Fitting a nanobody to a helix and loop on a glyoxalase-domain protein

A protein surface that mixes nonpolar side chains with charged ones poses a chemical problem: a binder gains by shielding the first kind from water, but pays for burying the second without a partner. Such a surface, formed mainly by a helix and the loop that follows it, occurs on the target here, a glyoxalase/fosfomycin resistance/dioxygenase domain-containing protein from the Terrabacteria group. The binder is a nanobody (VHH). All structures, and all verdicts on whether binding rises, falls or holds, are computed rather than measured.

Target sequence: MAFRFEAAFVTISAFNLEEITQFYRQFFQQEPIGAKPHSYVEFYVANLCLGIFRPHESSKEEFARVGKNPMSICLEVSDLDEAIARITALGYAPPGGVIHTPHGREVYAYDPEQNRLILHQSWS

Starting nanobody: QVQLVESGGGLVQAGGSLRLSCVVSGSITDDNVMGWYRQAPGKQRELVAAISMEGNIYYVDSVKGRFTISKDNAKKTVYLQMNSLKPEDTADYFCNLLNVDLPSESVWGQGTQVTVSS

Modelled complex:
């Protein structure tokens, strides 16, 4: 009677799959994994599986970006300043400054499709 | 082997200006980013500004509008023009060369002291 969840992961869409794949390959320092390299790739960073797909033309309007996206990919990093330097080298310097929180420091960065990355370093 | 040599530090009155230089000896690739960091006594080192080989730039909020990072690829030199200096800018300033693909090969300079008197 009851169903169960068999797996969970996050997907994002990208109309330029090659560009966003190259961005995450260099940012994560990982080669992508994908059964369909022209339409779908995966990255495994820490305990997150991130899928990236190119929408079909018939679904173009469904995945067209409209306004600000409330979702974010939060990445805990060991060195925020190095992460900022790295994403700057990739051409996507954070547009805003460092935000100081009770638990550490963070910055909002954006991937080639304007998905928000929250890069956070804890004080631990 | 890559080495970084900073120069241009010194003592300056508040409101004054200094220009730091960092000369890179050795190979630089398009995958590098050059940065200026600073460390005040008793504090952690912090990023001040970074510039990629393609010219993408980041500044920490406390220096925006006052500091300018630039580079001269022919001279393998990165600069930090520091205007409107404040006592809180007092620190050792370090140049850094980061390789995006090989982060463990990051290189630091020895630093140059900047002291801003009130």
């Amino acid at each position: 009677m009851a169903f169960r969840f068999e797996a969970a992961f996050v997907t994002i869409s990208a109309f330029n799959l090659e560009e966003i794949t190259q961005f995450y390959r260099q940012f994560f320092q990982q080669e992508p994994i994908g059964a369909k390299p022209h339409s779908y790739v995966e990255f495994y960073v820490a305990n997150l599986c991130l899928g990236i797909f190119r929408p079909h033309e018939s679904s173009k309007e469904e995945f067209a970006r409209v306004g600000k996206n409330p979702m974010s990919i939060c990445l805990e990093v060991s060195d925020l300043d190095e992460a900022i330097a790295r994403i700057t080298a990739l051409g996507y310097a954070p547009p805003g400054g460092v935000i100081h929180t009770p638990h550490g420091r963070e910055v909002y960065a954006y991937d080639p499709e304007q998905n928000r990355l929250i890069l956070h370093q804890s004080w631990s | 082997q890559v080495q970084l040599v900073e120069s241009g530090g010194g003592l300056v009155q508040a409101g004054g200006s200094l220009r730091l230089s960092c000369v890179v000896s050795g190979s630089i690739t398009d995958d590098n980013v050059m940065g200026w960091y600073r460390q005040a006594p008793g504090k952690q080192r912090e990023l001040v500004a970074a510039i990629s080989m393609e010219g993408n730039i980041y500044y920490v909020d406390s220096v925006k509008g006052r500091f300018t990072i630039s580079k001269d690829n022919a001279k393998k030199t990165v600069y930090l023009q520091m205007n409107s200096l404040k006592p809180e800018d007092t620190a050792d300033y370090f140049c850094n060369l980061l390789n995006v693909d090989l982060p463990s090969e990051s290189v630091w300079g020895q630093g140059t002291q900047v002291t801003v008197s009130s």

Residues are numbered sequentially along each chain, without an antibody scheme, and replacements are always in the binder. At the start, the binder's V33 in CDR1 rests on target A85 and A89, while its framework residue L47 lies against target D81 and I84. In CDR2, S52 meets target A89, N56 meets target G91, and Y58 covers target I84 and P94. In CDR3, L98 and V100 lie along the helix, and P103 touches target Q29. This design is the first running best.

1. The Y58R variant is built from the running best and is predicted to be by far the weaker binder. The tyrosine ring lies on target I84 and P94, bridging nonpolar parts of the helix and loop. With arginine, the nanobody cannot be placed reliably. A flexible, charged side chain is probably a poor substitute for a ring on this patch. Y58 stays.

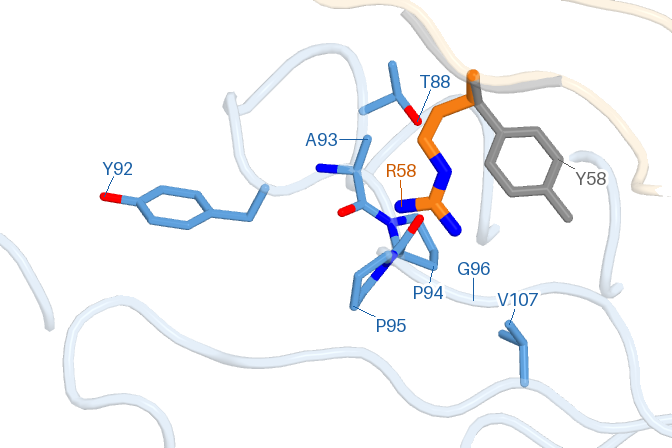
Y58R laid onto the earlier pose, with the old side chain in gray, the new one in orange, and target residues including T88, A93 and P94 in blue. These views use one predicted model apiece and draw its polar contacts as dashes; a bond that most other predictions lack is treated as absent in the text.

2. The I57K+V100W variant's computed affinity is much lower than that of the running best. Beforehand, I57 in CDR2 only grazes target T88 and A93, whereas V100 sits against target R86 and L90 and makes a backbone hydrogen bond to target Q29. No dependable complex emerges afterward. Tryptophan may be too large for the valine's place, but the lysine could also be responsible. Both are dropped.

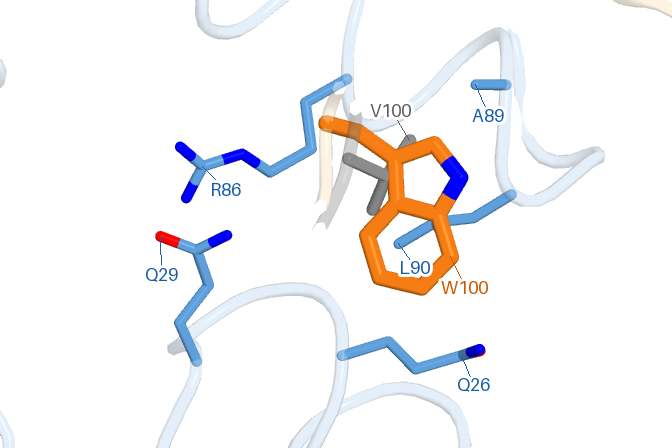
V100W among target Q26, Q29, R86, A89 and L90.

3. The E54Q variant shows improved predicted binding. The glutamate, in CDR2, has no lasting contact with the target. Glutamine brushes target A89, and binder Y58 gains contact with target T88. A neutral amide is plausibly easier than a carboxylate to hold beside a nonpolar surface. This variant becomes the running best.

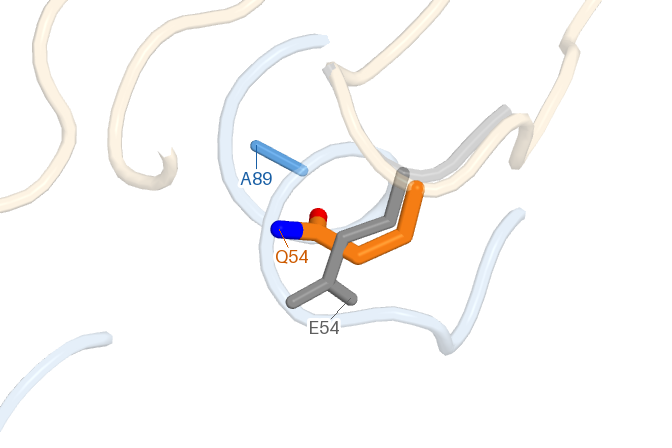
E54Q beside target A89.

4. The N32D variant's modelled grip on the target is tighter than before. Neither asparagine nor aspartate at this CDR1 position touches the target consistently, and binder P103 loses its close contact with target Q29 and R86, so the contacts do not explain the gain. N32D is carried forward with E54Q.

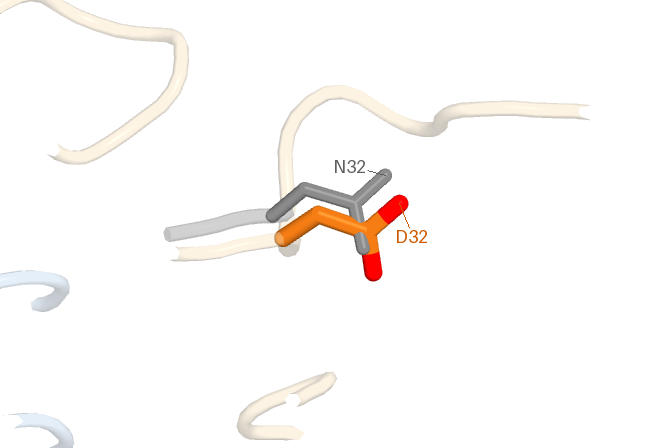
N32D, with no target residue near enough to be drawn.

5. The model says N56G+V100Y greatly weakens the interface. In the running best, N56 lies against target T88 and G91, and V100 against target L90. The variant's placement is too uncertain to read. Glycine removes a contacting side chain and may loosen CDR2, while tyrosine again puts a large ring at position 100. Either could account for the loss, and neither is kept.

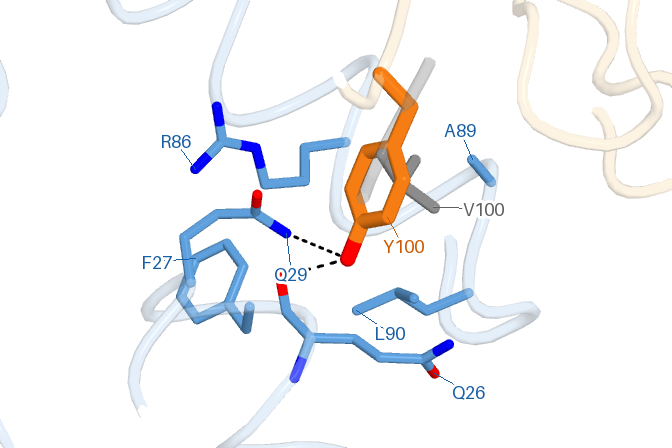
V100Y with nearby target residues, including Q29, R86 and L90.

6. Built from the running best, the L98Y variant is expected to be the weaker binder. The leucine rests against target E82 and R86. Tyrosine keeps those contacts, hydrogen-bonds to both residues and reaches target A85. Elsewhere, binder D61 meets target G97, but binder Y58 leaves target T88 and binder V100 leaves target L90. Hydrogen bonds to charged groups that water already satisfies may not repay the disturbed packing. L98 stays.

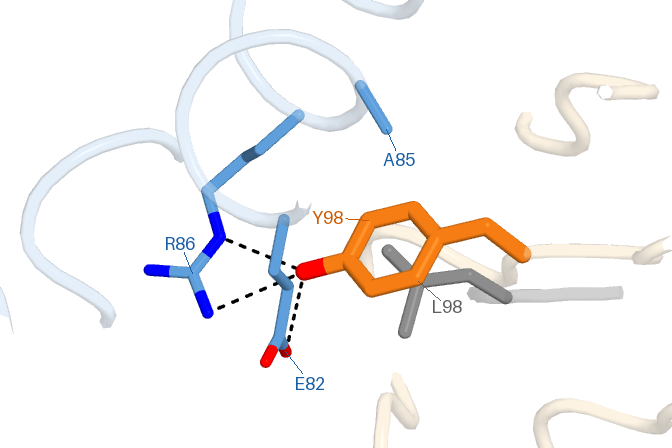
L98Y against target E82, A85 and R86.

7. For D31K+Y58L, predicted affinity falls far below that of the running best. The nanobody shifts on the target. In CDR1, D31 only skims target Q26, whereas K31 forms a salt bridge with target D81 and approaches the like charge of target R105. L58 abandons the tyrosine's seat on target I84, T88 and P94 for glancing contact with target Q29, R86 and A89, and binder L47, N56 and L98 also lose packing. Removing the ring may unseat the binder, although the lysine's share cannot be separated. The pair is discarded.

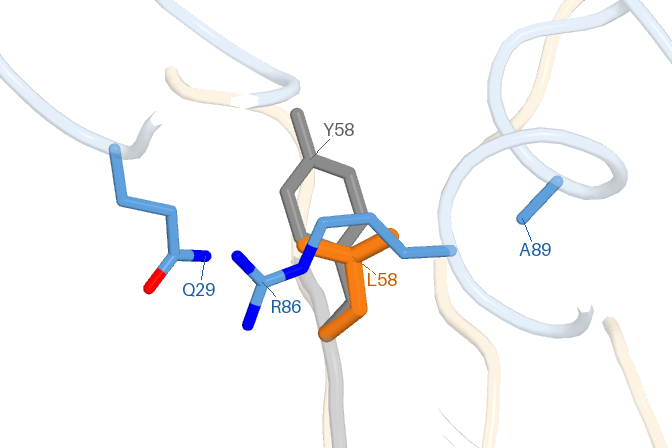
Y58L, with the old binder laid onto the new pose, near target Q29, R86 and A89.

8. The L102A variant shows essentially unchanged binding in the prediction. This CDR3 leucine only brushes target Q29 and R86, and alanine makes no persistent contact. Binder V100 gains target A89 and binder P103 gains target R86, while binder L98 loses target R86. The large side chain appears dispensable, but the running best retains it.

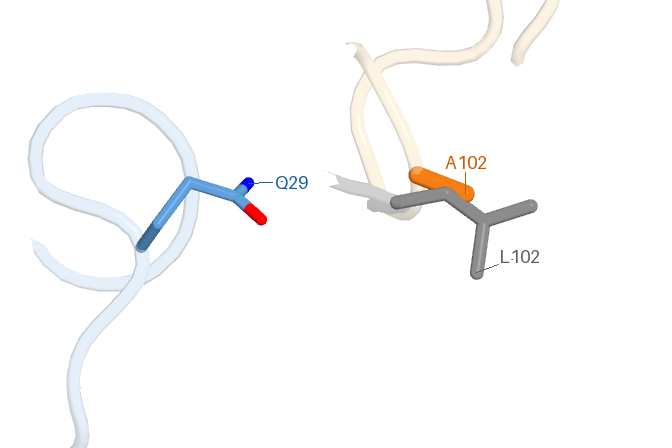
L102A near target Q29.

9. The I57R variant's computed grip is looser than before. Isoleucine and arginine both make marginal contact with target T88 and A93, so the contacts offer no explanation. One possibility is that the β-branched isoleucine steadies the backbone between binder N56 and Y58. I57 stays.

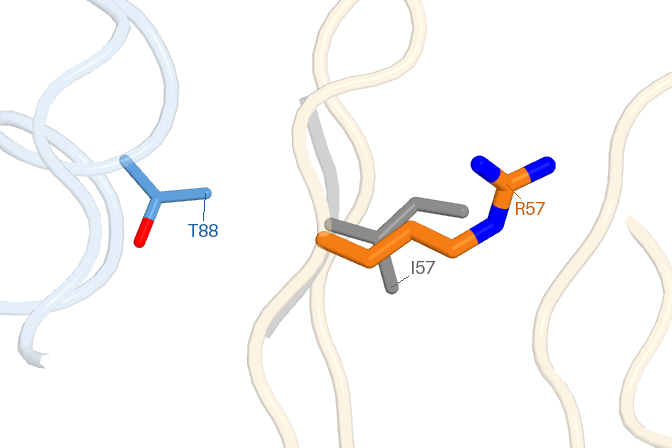
I57R beside target T88.

10. According to the model, S52A+S104G strengthens the interface. Alanine at position 52 keeps the serine's contact with target A89. In CDR3, S104 lightly touches target E82 and R86, and glycine grazes only the latter. Binder N56 now hydrogen-bonds to the backbone of target Y92 and A93, and binder V100 gains target A89, although binder Y58 loses target T88. Shedding a hydroxyl beside a methyl group may allow a closer fit, or glycine may relax CDR3; neither replacement is tested alone. Both join the running best.

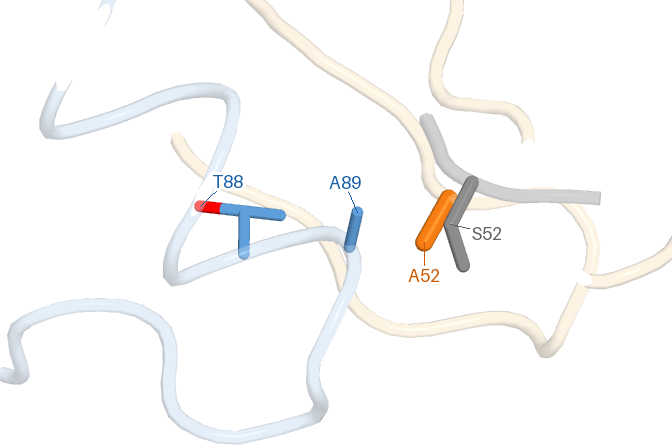
S52A next to target T88 and A89.

11. The Y58N variant, built from this new running best, is predicted to be a much weaker binder. Tyrosine now covers target I84, A93 and P94, and with asparagine no convincing arrangement is found. A short, neutral amide fares as badly as the long, charged arginine, which suggests that the common cause is loss of the ring's broad nonpolar face. Y58 is retained.

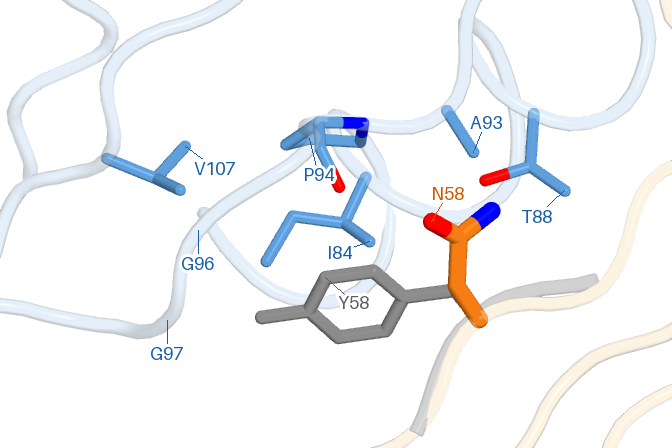
Y58N laid onto the earlier pose, with target residues including I84, A93 and P94.

12. The expected affinity of I57L+Y58H is far lower than that of the running best. I57 starts at the fringe of target T88 and A93, and Y58 on its nonpolar patch, but the variant has no well-defined position from which to read new contacts. Histidine is aromatic, yet smaller and more polar than tyrosine, so a ring alone may not suffice. Leucine also removes the β-branch at position 57 and could contribute. Neither is adopted.

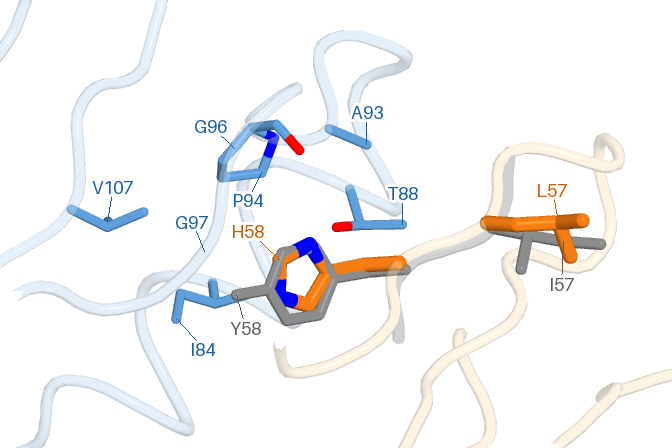
I57L+Y58H with target residues including I84, T88, A93 and P94.

13. The D101N variant shows about the same predicted binding. The aspartate, in CDR3, forms a salt bridge with target R25 and a hydrogen bond to target Q26. Asparagine keeps only the hydrogen bond, while binder L102 gains a backbone hydrogen bond to target R86. The salt bridge may be worth little in competition with water, or the new bond may offset its loss. The running best keeps D101.

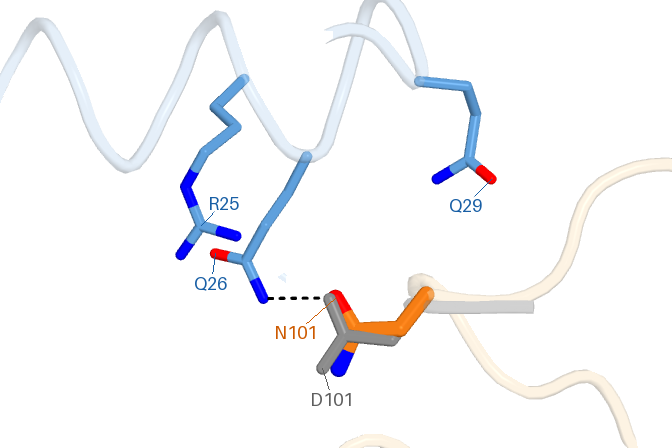
D101N near target R25, Q26 and Q29.

14. The N99D+P103F variant's modelled grip is much looser than before. Both CDR3 residues are peripheral, with N99 just reaching target R86 and P103 just reaching target Q29, yet the variant yields no trustworthy complex. A new charge, an added ring or the loss of proline's rigidity could distort the loop that presents binder L98 and V100. Both replacements are dropped.

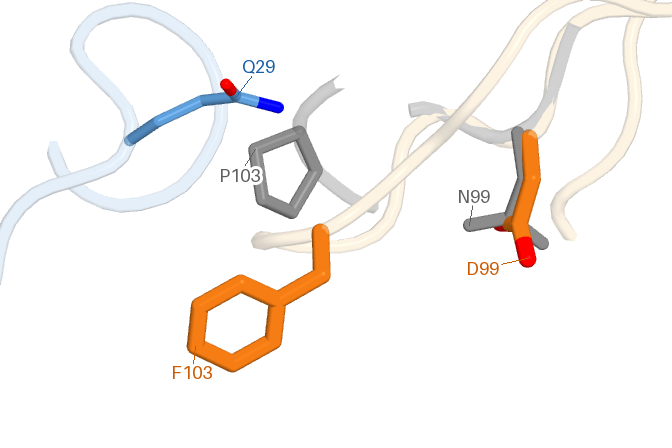
N99D+P103F laid onto the earlier pose, near target Q29.

15. The model indicates that P103S weakens the interface. Serine gives up the proline's light touch on target Q29, and binder L98 loses contact with target E82. This effect farther along the loop suggests that proline helps to shape CDR3, a reading that also fits the preceding variant. P103 stays.

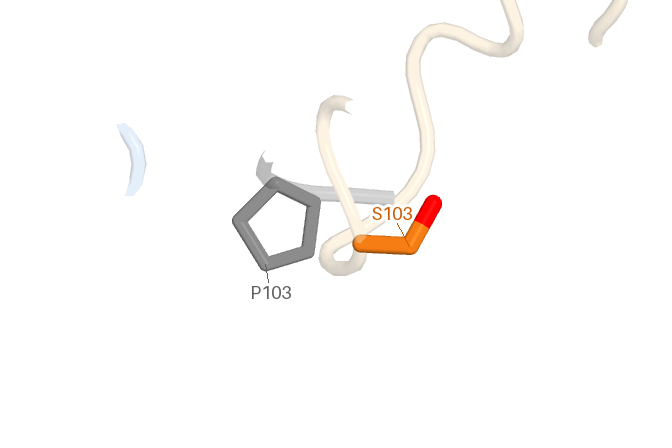
P103S, with the old binder laid onto the new pose and no target residue close enough to be drawn.

16. The D31S variant is built from the running best and is predicted to bind about equally well. Aspartate skims target Q26 and A89, and serine only the latter, so this peripheral charge seems to contribute little. The replacement is not carried forward.

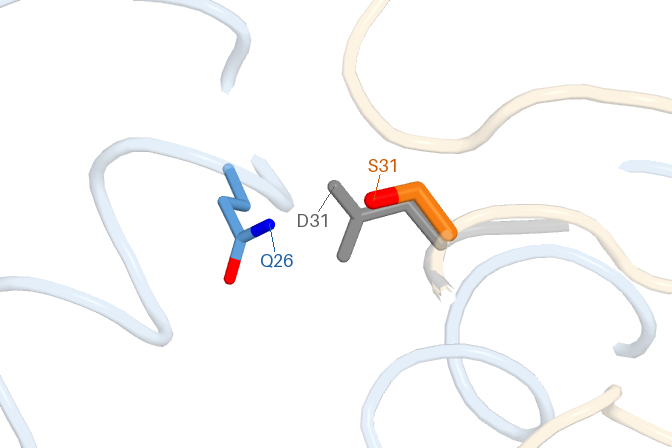
D31S near target Q26.

The best design overall is variant 10, which carries N32D+S52A+E54Q+S104G. It is predicted to bind far better than the starting nanobody, and its interface is modelled with confidence.

Final nanobody: QVQLVESGGGLVQAGGSLRLSCVVSGSITDDDVMGWYRQAPGKQRELVAAIAMQGNIYYVDSVKGRFTISKDNAKKTVYLQMNSLKPEDTADYFCNLLNVDLPGESVWGQGTQVTVSS

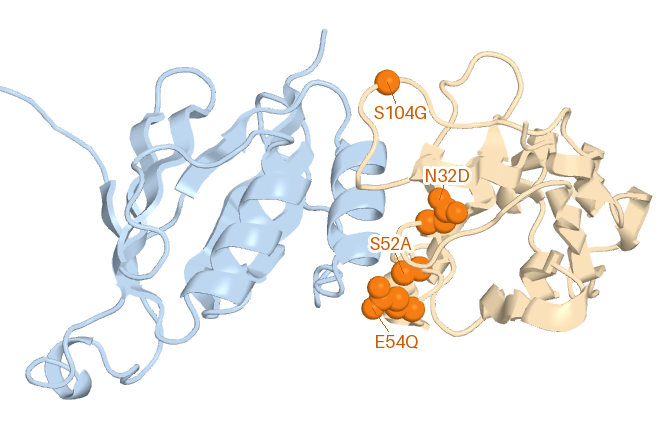
The whole final complex, with the target in pale blue, the binder in pale orange, and side chains that differ from the start as orange spheres.

Against this target, the predictions favor a close, largely nonpolar fit along the helix and loop. The clearest preference is for tyrosine at binder position 58, over target I84, A93 and P94. Small side chains, V33 and A52, meet target A89, and framework L47 covers target D81 and I84. In CDR3, moderate aliphatic residues suit the helix, with L98 on target E82 and R86, and V100 on target R86, A89 and L90. Polar contacts come from binder N56, whose amide reaches the backbone of the target loop, and from position 101, where either aspartate or asparagine bonds to target Q26.

Around this core, the predictions favor Q54 and D32 in the binder, A52 and G104 as a pair, and retention of I57 and P103, while tolerating serine at 31 and alanine at 102. They disfavor every tested departure from Y58, a tyrosine at 98 despite its added hydrogen bonds, and possibly large aromatics at 100, which appear only alongside other replacements.